Interviewer: The target is the extracellular membrane protein CFEM domain-containing protein from the Fusarium oxysporum species complex.

Target sequence: MQFLSLLVLLAPVASSCGDNTYRCKNPDKSTAEEQAVTTKICSSLGNGYCYCNHRAEWFCDTFGEDINKFKRSCEDQGENWYWVDC

Starting minibinder: NNLDPGMSVAEYQQVTAYMFSIYDLATKENTPEVKALAIKALEKVRDEHKAKGYHKVAEFAEALIKLIRAD

Predicted complex (target, then binder):
């Protein structure tokens, strides 16, 4: 119980997105669903998150092999899923 | 954008970073006990933000709960 509360107090502060930052999108899904899918994939890769100021949305900070893994994972979610960069 | 009316950008970033941390822990530890605790924490976020009218944050919390349950 308590360890989850303590971990939350130490949660990292958002950073601005730089190069190789991506998010999953689907025109038929809510922004909340897109964000949850992006979070699921980003978490599975062990990557960090960044806030894209000009899009006002959260992105996954990727590098190396994770760049293409993230992009493919977005597309693999199903029909009309794709990715955008910041 | 995902920002609820009346919610500051700093407040939004803080609560969503908190939710990312909960989700990351639930997938990393991936046990029924940790998943149940993560769901309870996310339900609290959902309910507290619904009560304030911050429905976009609440919808995100709910979406993460569904992902944890489906795992």
């Amino acid at each position: 119980m308590q360890f989850l509360s303590l971990l939350v107090l130490l949660a990292p502060v958002a950073s601005s997105c730089g190069d190789n930052t991506y998010r999953c999108k689907n025109p038929d899904k809510s922004t909340a669903e897109e964000q949850a899918v992006t979070t699921k994939i980003c978490s599975s890769l062990g990557n960090g998150y960044c806030y894209c100021n000009h899009r006002a949305e959260w992105f996954c900070d990727t590098f190396g092999e994770d760049i293409n893994k993230f992009k493919r994972s977005c597309e693999d979610q199903g029909e009309n899923w794709y990715w955008v960069d910041c | 954008n995902n920002l609820d009316p009346g919610m500051s950008v700093a407040e939004y970033q803080q609560v969503t970073a908190y939710m990312f941390s909960i989700y990351d822990l639930a997938t990393k530890e991936n046990t029924p006990e940790v998943k149940a605790l993560a769901i309870k924490a996310l339900e609290k976020v959902r309910d507290e933000h619904k009560a304030k009218g911050y429905h976009k944050v609440a919808e995100f919390a709910e979406a993460l709960i569904k992902l944890i349950r489906a795992d």

Designer: All structures and outcomes here come from computation, with nothing measured experimentally.

Interviewer: What does V9E, in the binder's first helix, do?

Designer: Predicted affinity decreases sharply. V9 has no steady contact, whereas the glutamate hydrogen-bonds to and packs against target Y51. However, binder Y18 loses target V8, and binder F60 and L64 lose target A36. The new bond may cost a good fit elsewhere.

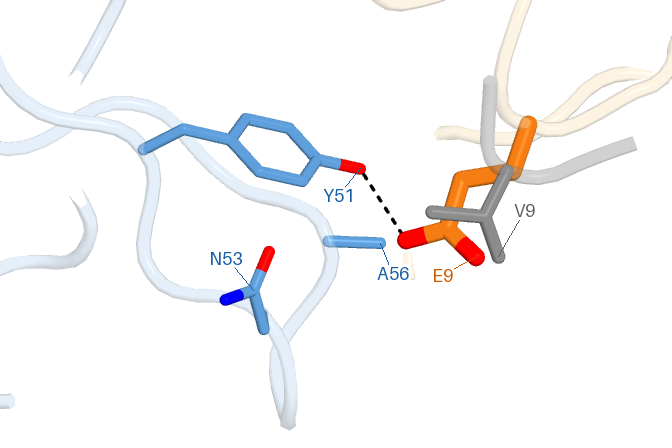
V9E beside target Y51, N53 and A56, with the old side chain gray, the new one orange and target residues blue. Each close-up shows one of several predicted models, with close polar atoms joined by dashes; the text counts only contacts that most of the models share.

Interviewer: And A63V, in the third helix?

Designer: It brings a large decrease in predicted affinity. Alanine only grazes target A32 and A36, while valine packs against both, and its neighbours gain contacts too. But binder Y23 loses target K40, and binder D24 and T27 lose hydrogen bonds to target Y49 and S43, respectively. The extra bulk may wedge the first helix out of position.

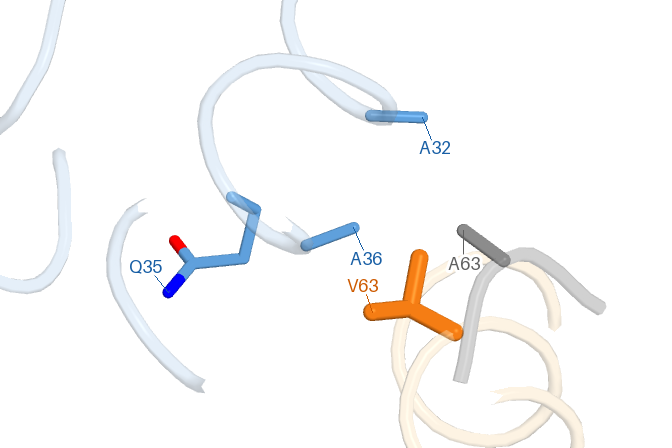
A63V with target A32, Q35 and A36.

Interviewer: What about Y18N with D24N, both in the first helix?

Designer: Predicted affinity decreases steeply. Position 18 gives up its packing on target V8. Binder D24 hydrogen-bonds to target S43 and Y49, but the neutral asparagine keeps only S43. Binder T27 and F60 each lose a contact as well. A carboxylate may suit those two hydroxyls better, though the edits cannot be separated.

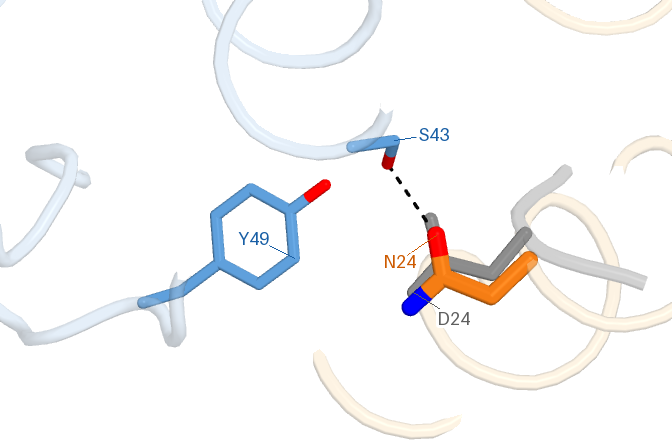
D24N with target S43 and Y49.

Interviewer: How does L67K, in the third helix, fare?

Designer: Predicted affinity decreases greatly, and no reliable binding pose emerges. The leucine lies against target A36 and K40. Lysine would put a positive charge on that nonpolar contact and beside another lysine, which plausibly explains the loss.

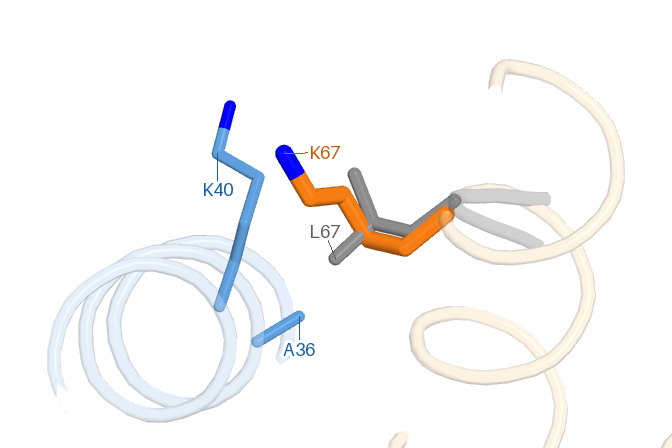
L67K, overlaid on the earlier design's pose, with target A36 and K40.

Interviewer: Suppose the edit is D24R.

Designer: The decrease in predicted affinity is large. Arginine reaches the backbone of target N47 and rests against Y49, but it forfeits both of aspartate's hydrogen bonds, and binder T27 loses its bond to target S43. This spot seems to favor a short acceptor over a long, positive donor.

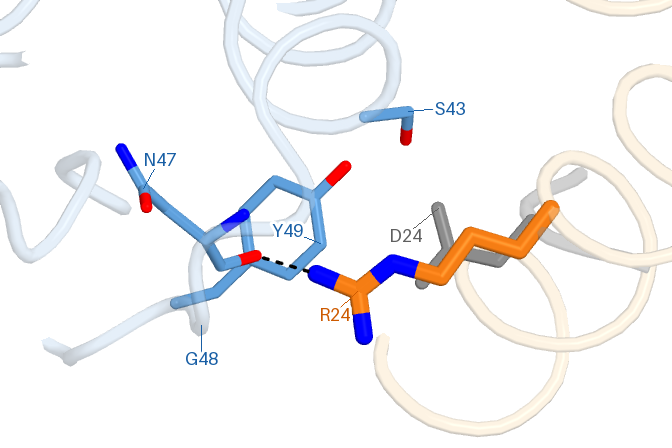
D24R with target S43, N47, G48 and Y49.

Interviewer: What happens with Q13F in the first helix and A36E in the second?

Designer: Predicted affinity increases, and this variant becomes the incumbent, the design to beat. Phenylalanine packs on target A14, Y51 and W58, as glutamine did, but offers an aromatic face to the two rings. The hydrogen bond to target W58 passes from binder T16 to Y12, and binder Y18 leaves target V8. Binder position 36 has no steady contact before or after. Better aromatic packing is a reasonable guess, but neither edit is tested alone.

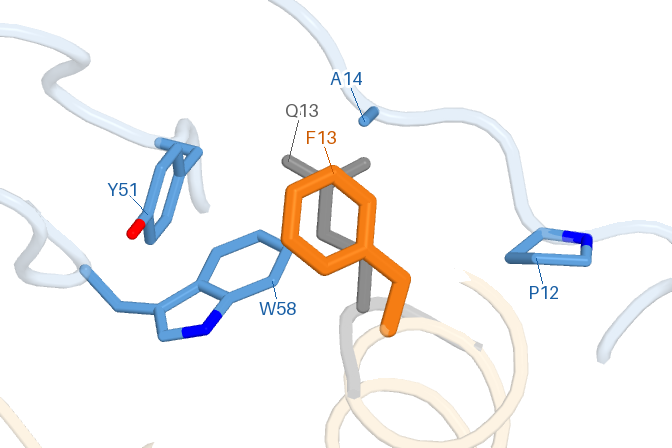
Q13F with target P12, A14, Y51 and W58.

Interviewer: What does V9E do on this new incumbent?

Designer: Predicted affinity again decreases sharply, this time without a dependable pose. The valine still has no steady contact to lose, so the cause is unclear. A charge may be unwelcome at the edge of the aromatic patch.

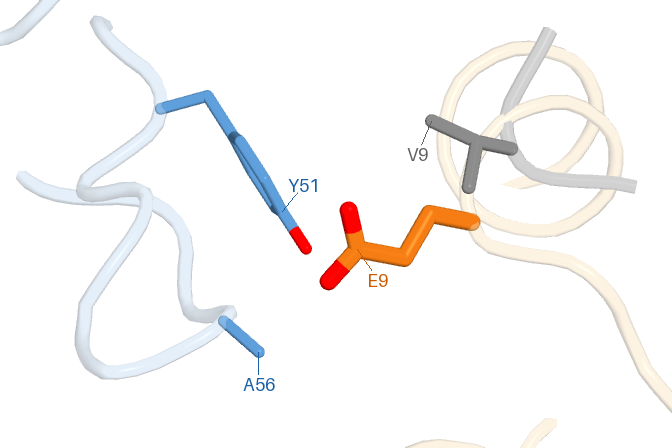
V9E with target Y51 and A56.

Interviewer: And F20V, in the first helix?

Designer: Predicted affinity decreases by a wide margin. Phenylalanine spans target T39, Y49 and W58, while the smaller valine misses W58. Binder D24 loses its bond to target Y49, and the bond to target W58 returns from binder Y12 to T16. The ring probably fills a space that valine cannot.

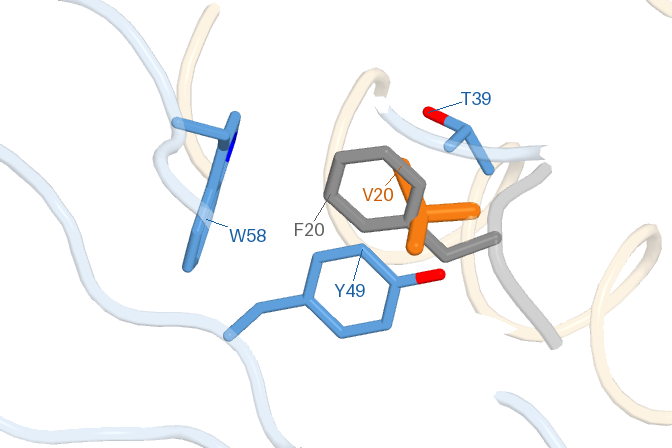
F20V with target T39, Y49 and W58.

Interviewer: How about F20W together with D24E?

Designer: There is a large decrease in predicted affinity, with no credible pose. Both edits keep the general chemistry but add size. Tryptophan may crowd the space among target T39, Y49 and W58, or glutamate may overshoot the hydroxyls of target S43 and Y49. Either could be responsible.

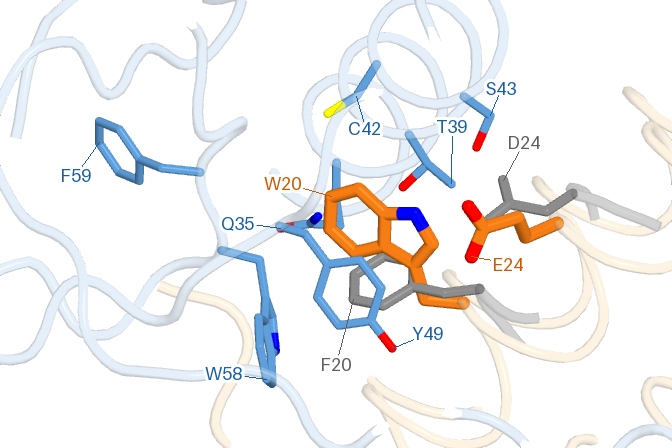
F20W and D24E with target Q35, T39, C42, S43, Y49, W58 and F59.

Interviewer: What comes of T16S in the first helix with F60Y in the third?

Designer: Predicted affinity decreases, though less drastically. Serine keeps threonine's packing on target W58 and adds a hydrogen bond to it. Tyrosine keeps phenylalanine's packing on target Q35 and A36 and adds a bond to T39. Yet the pose shifts, and binder Y12 and D24 lose their bonds to target W58 and Y49, respectively. The new bonds appear to displace existing ones.

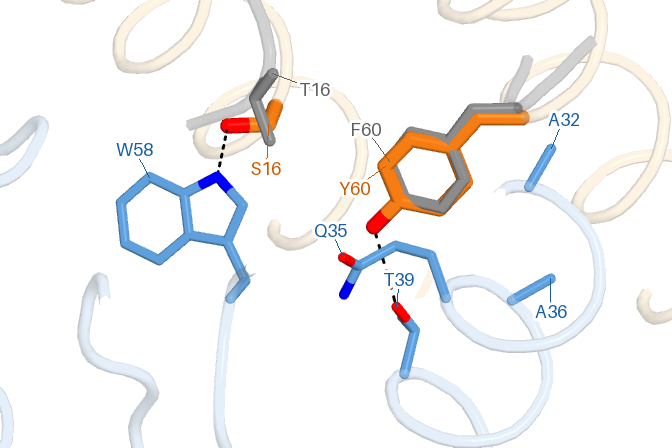
F60Y and T16S with target A32, Q35, A36, T39 and W58.

Interviewer: And E59Y with L64H, both in the third helix?

Designer: Predicted affinity decreases heavily, and the binder's placement becomes uncertain. Binder E59 only brushes target A32, whereas L64 packs against target A36 and T39. A polar histidine may suit those methyl groups poorly, although the bulky tyrosine could also interfere.

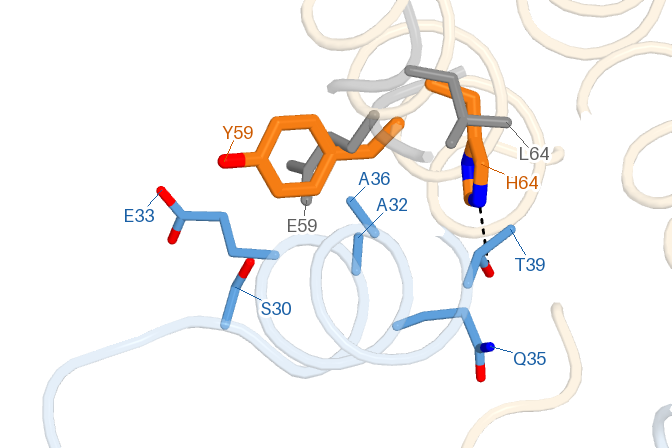
L64H and E59Y with target S30, A32, E33, Q35, A36 and T39.

Interviewer: What if F20H is paired with F60I?

Designer: That gives a steep decrease in predicted affinity and no trustworthy pose. The two phenylalanines cover target T39, Y49 and W58, and target Q35 and A36, respectively. Histidine is more polar and isoleucine lacks a flat ring, so either could weaken this packing.

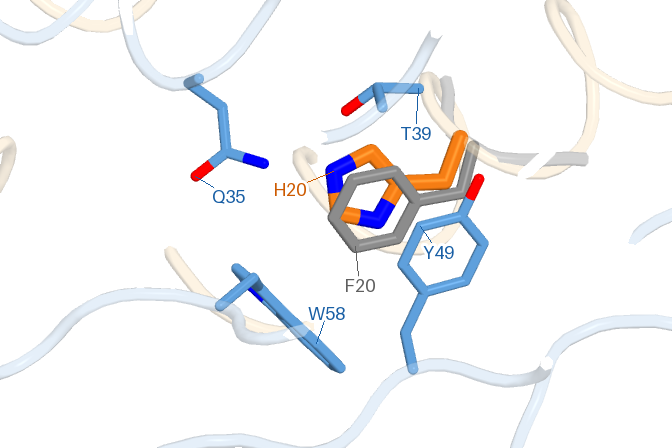
F20H with target Q35, T39, Y49 and W58.

Interviewer: What about K56E, in the third helix?

Designer: Predicted affinity increases, and the edit joins Q13F and A36E in the incumbent. Neither lysine nor glutamate touches the target steadily, and the only contact change is that binder N1 leaves target A56. The contacts don't explain the gain. Reversing the charge might help longer-range electrostatics or the binder's own fold.

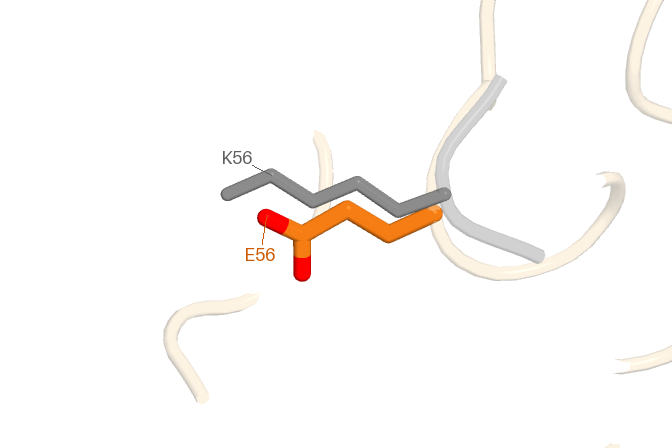
K56E, with no target residue close enough to be drawn.

Interviewer: How does T27V, in the first helix, compare?

Designer: Predicted affinity is essentially unchanged, so the incumbent stays. Threonine hydrogen-bonds to target S43, while the similarly shaped valine has no hydroxyl and only skims it. This bond seems dispensable, which suggests its loss is not what hurts the earlier variants.

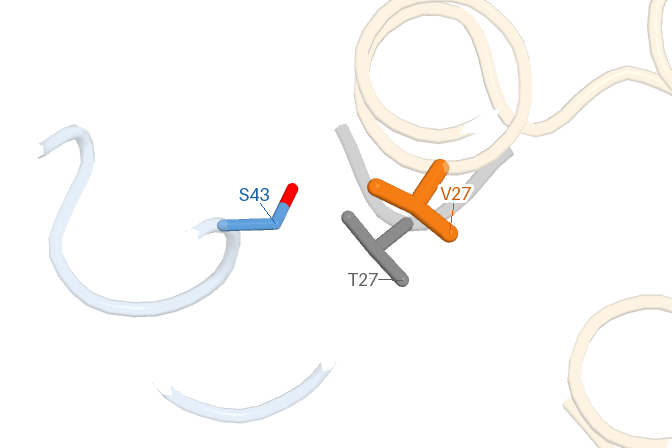
T27V with target S43.

Interviewer: And V9E combined with F13Q?

Designer: Predicted affinity decreases sharply. Glutamate bonds to target Y51, where valine has no steady contact, and glutamine packs on target Y51 and W58 as phenylalanine does. Binder Y12 loses both its packing and its bond to target W58, with binder T16 taking over the bond. Since V9E alone is predicted to be so damaging, this cannot tell us what F13 contributes.

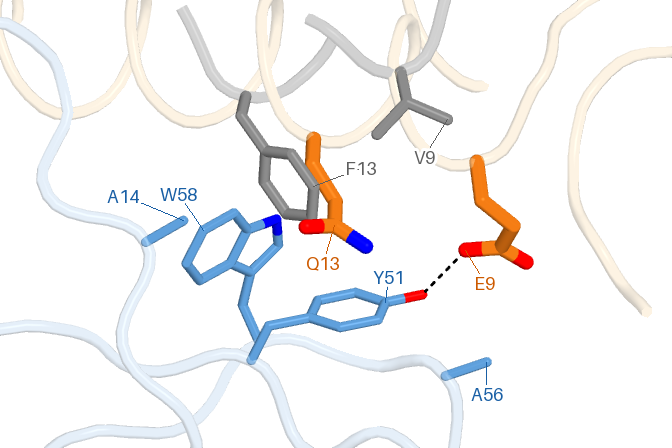
F13Q and V9E with target A14, Y51, A56 and W58.

Interviewer: What does N2L do, in the binder's opening loop?

Designer: Predicted affinity holds about level, and the edit is not kept. Asparagine scarcely reaches target A56, while leucine settles against target T31, A32 and Q35. Pinning down a flexible end may cost as much as the packing gains.

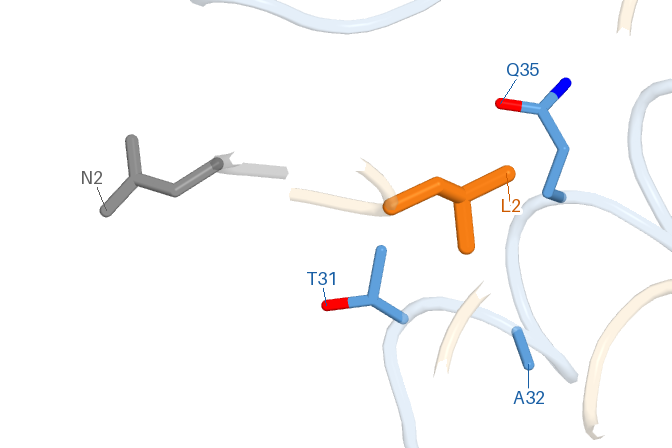
N2L with target T31, A32 and Q35, the old binder overlaid on the new pose.

Interviewer: What about F20W with L67V?

Designer: Predicted affinity decreases greatly, and no convincing pose forms. Tryptophan may overfill the site at target T39, Y49 and W58, while valine may be too short to match leucine's packing on target A36 and K40. Both variants containing F20W lose the pose, but each carries a second edit.

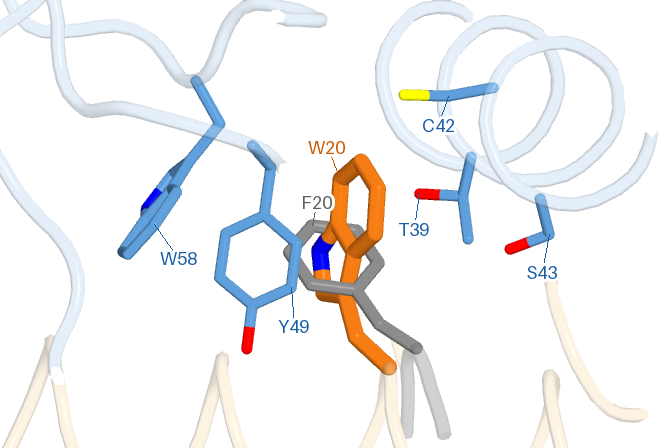
F20W with target T39, C42, S43, Y49 and W58.

Interviewer: Which design is best overall?

Designer: The one carrying Q13F, A36E and K56E. Its predicted affinity is far above the starting design's, and its interface is modelled with confidence.

Final sequence: NNLDPGMSVAEYFQVTAYMFSIYDLATKENTPEVKELAIKALEKVRDEHKAKGYHEVAEFAEALIKLIRAD

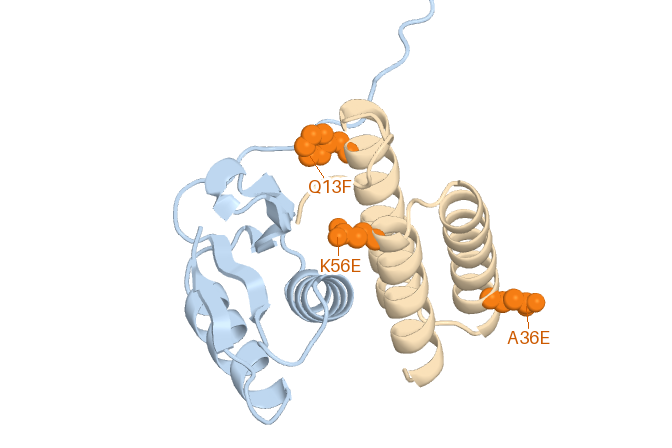
The final complex, with the target pale blue, the binder pale orange and side chains that differ from the start as orange spheres.

Interviewer: So what does this target want from a binder?

Designer: The predictions favor closely fitted, largely nonpolar packing on two neighbouring surfaces. On the target's strands, binder Y12, F13 and T16 gather around W58, with Y12 hydrogen-bonding to it and F13 also covering target Y51. Binder F20 bridges from target Y49 and W58 to T39 on the helix, and no tested replacement matches it. Along that target helix, from Q35 to S43, the favored binder residues are aromatic Y23 and F60 and leucines 64 and 67.

For polar contact, the predictions favor a short aspartate at binder position 24, bonding to target S43 and Y49, while position 27 accepts threonine or valine. They also favor glutamate at binder position 56, away from the interface; E36 is retained without separate evidence. They disfavor glutamate at binder position 9, valine at 20 or 63, positive charge at 24 or 67, and new contacts gained by disturbing the existing fit.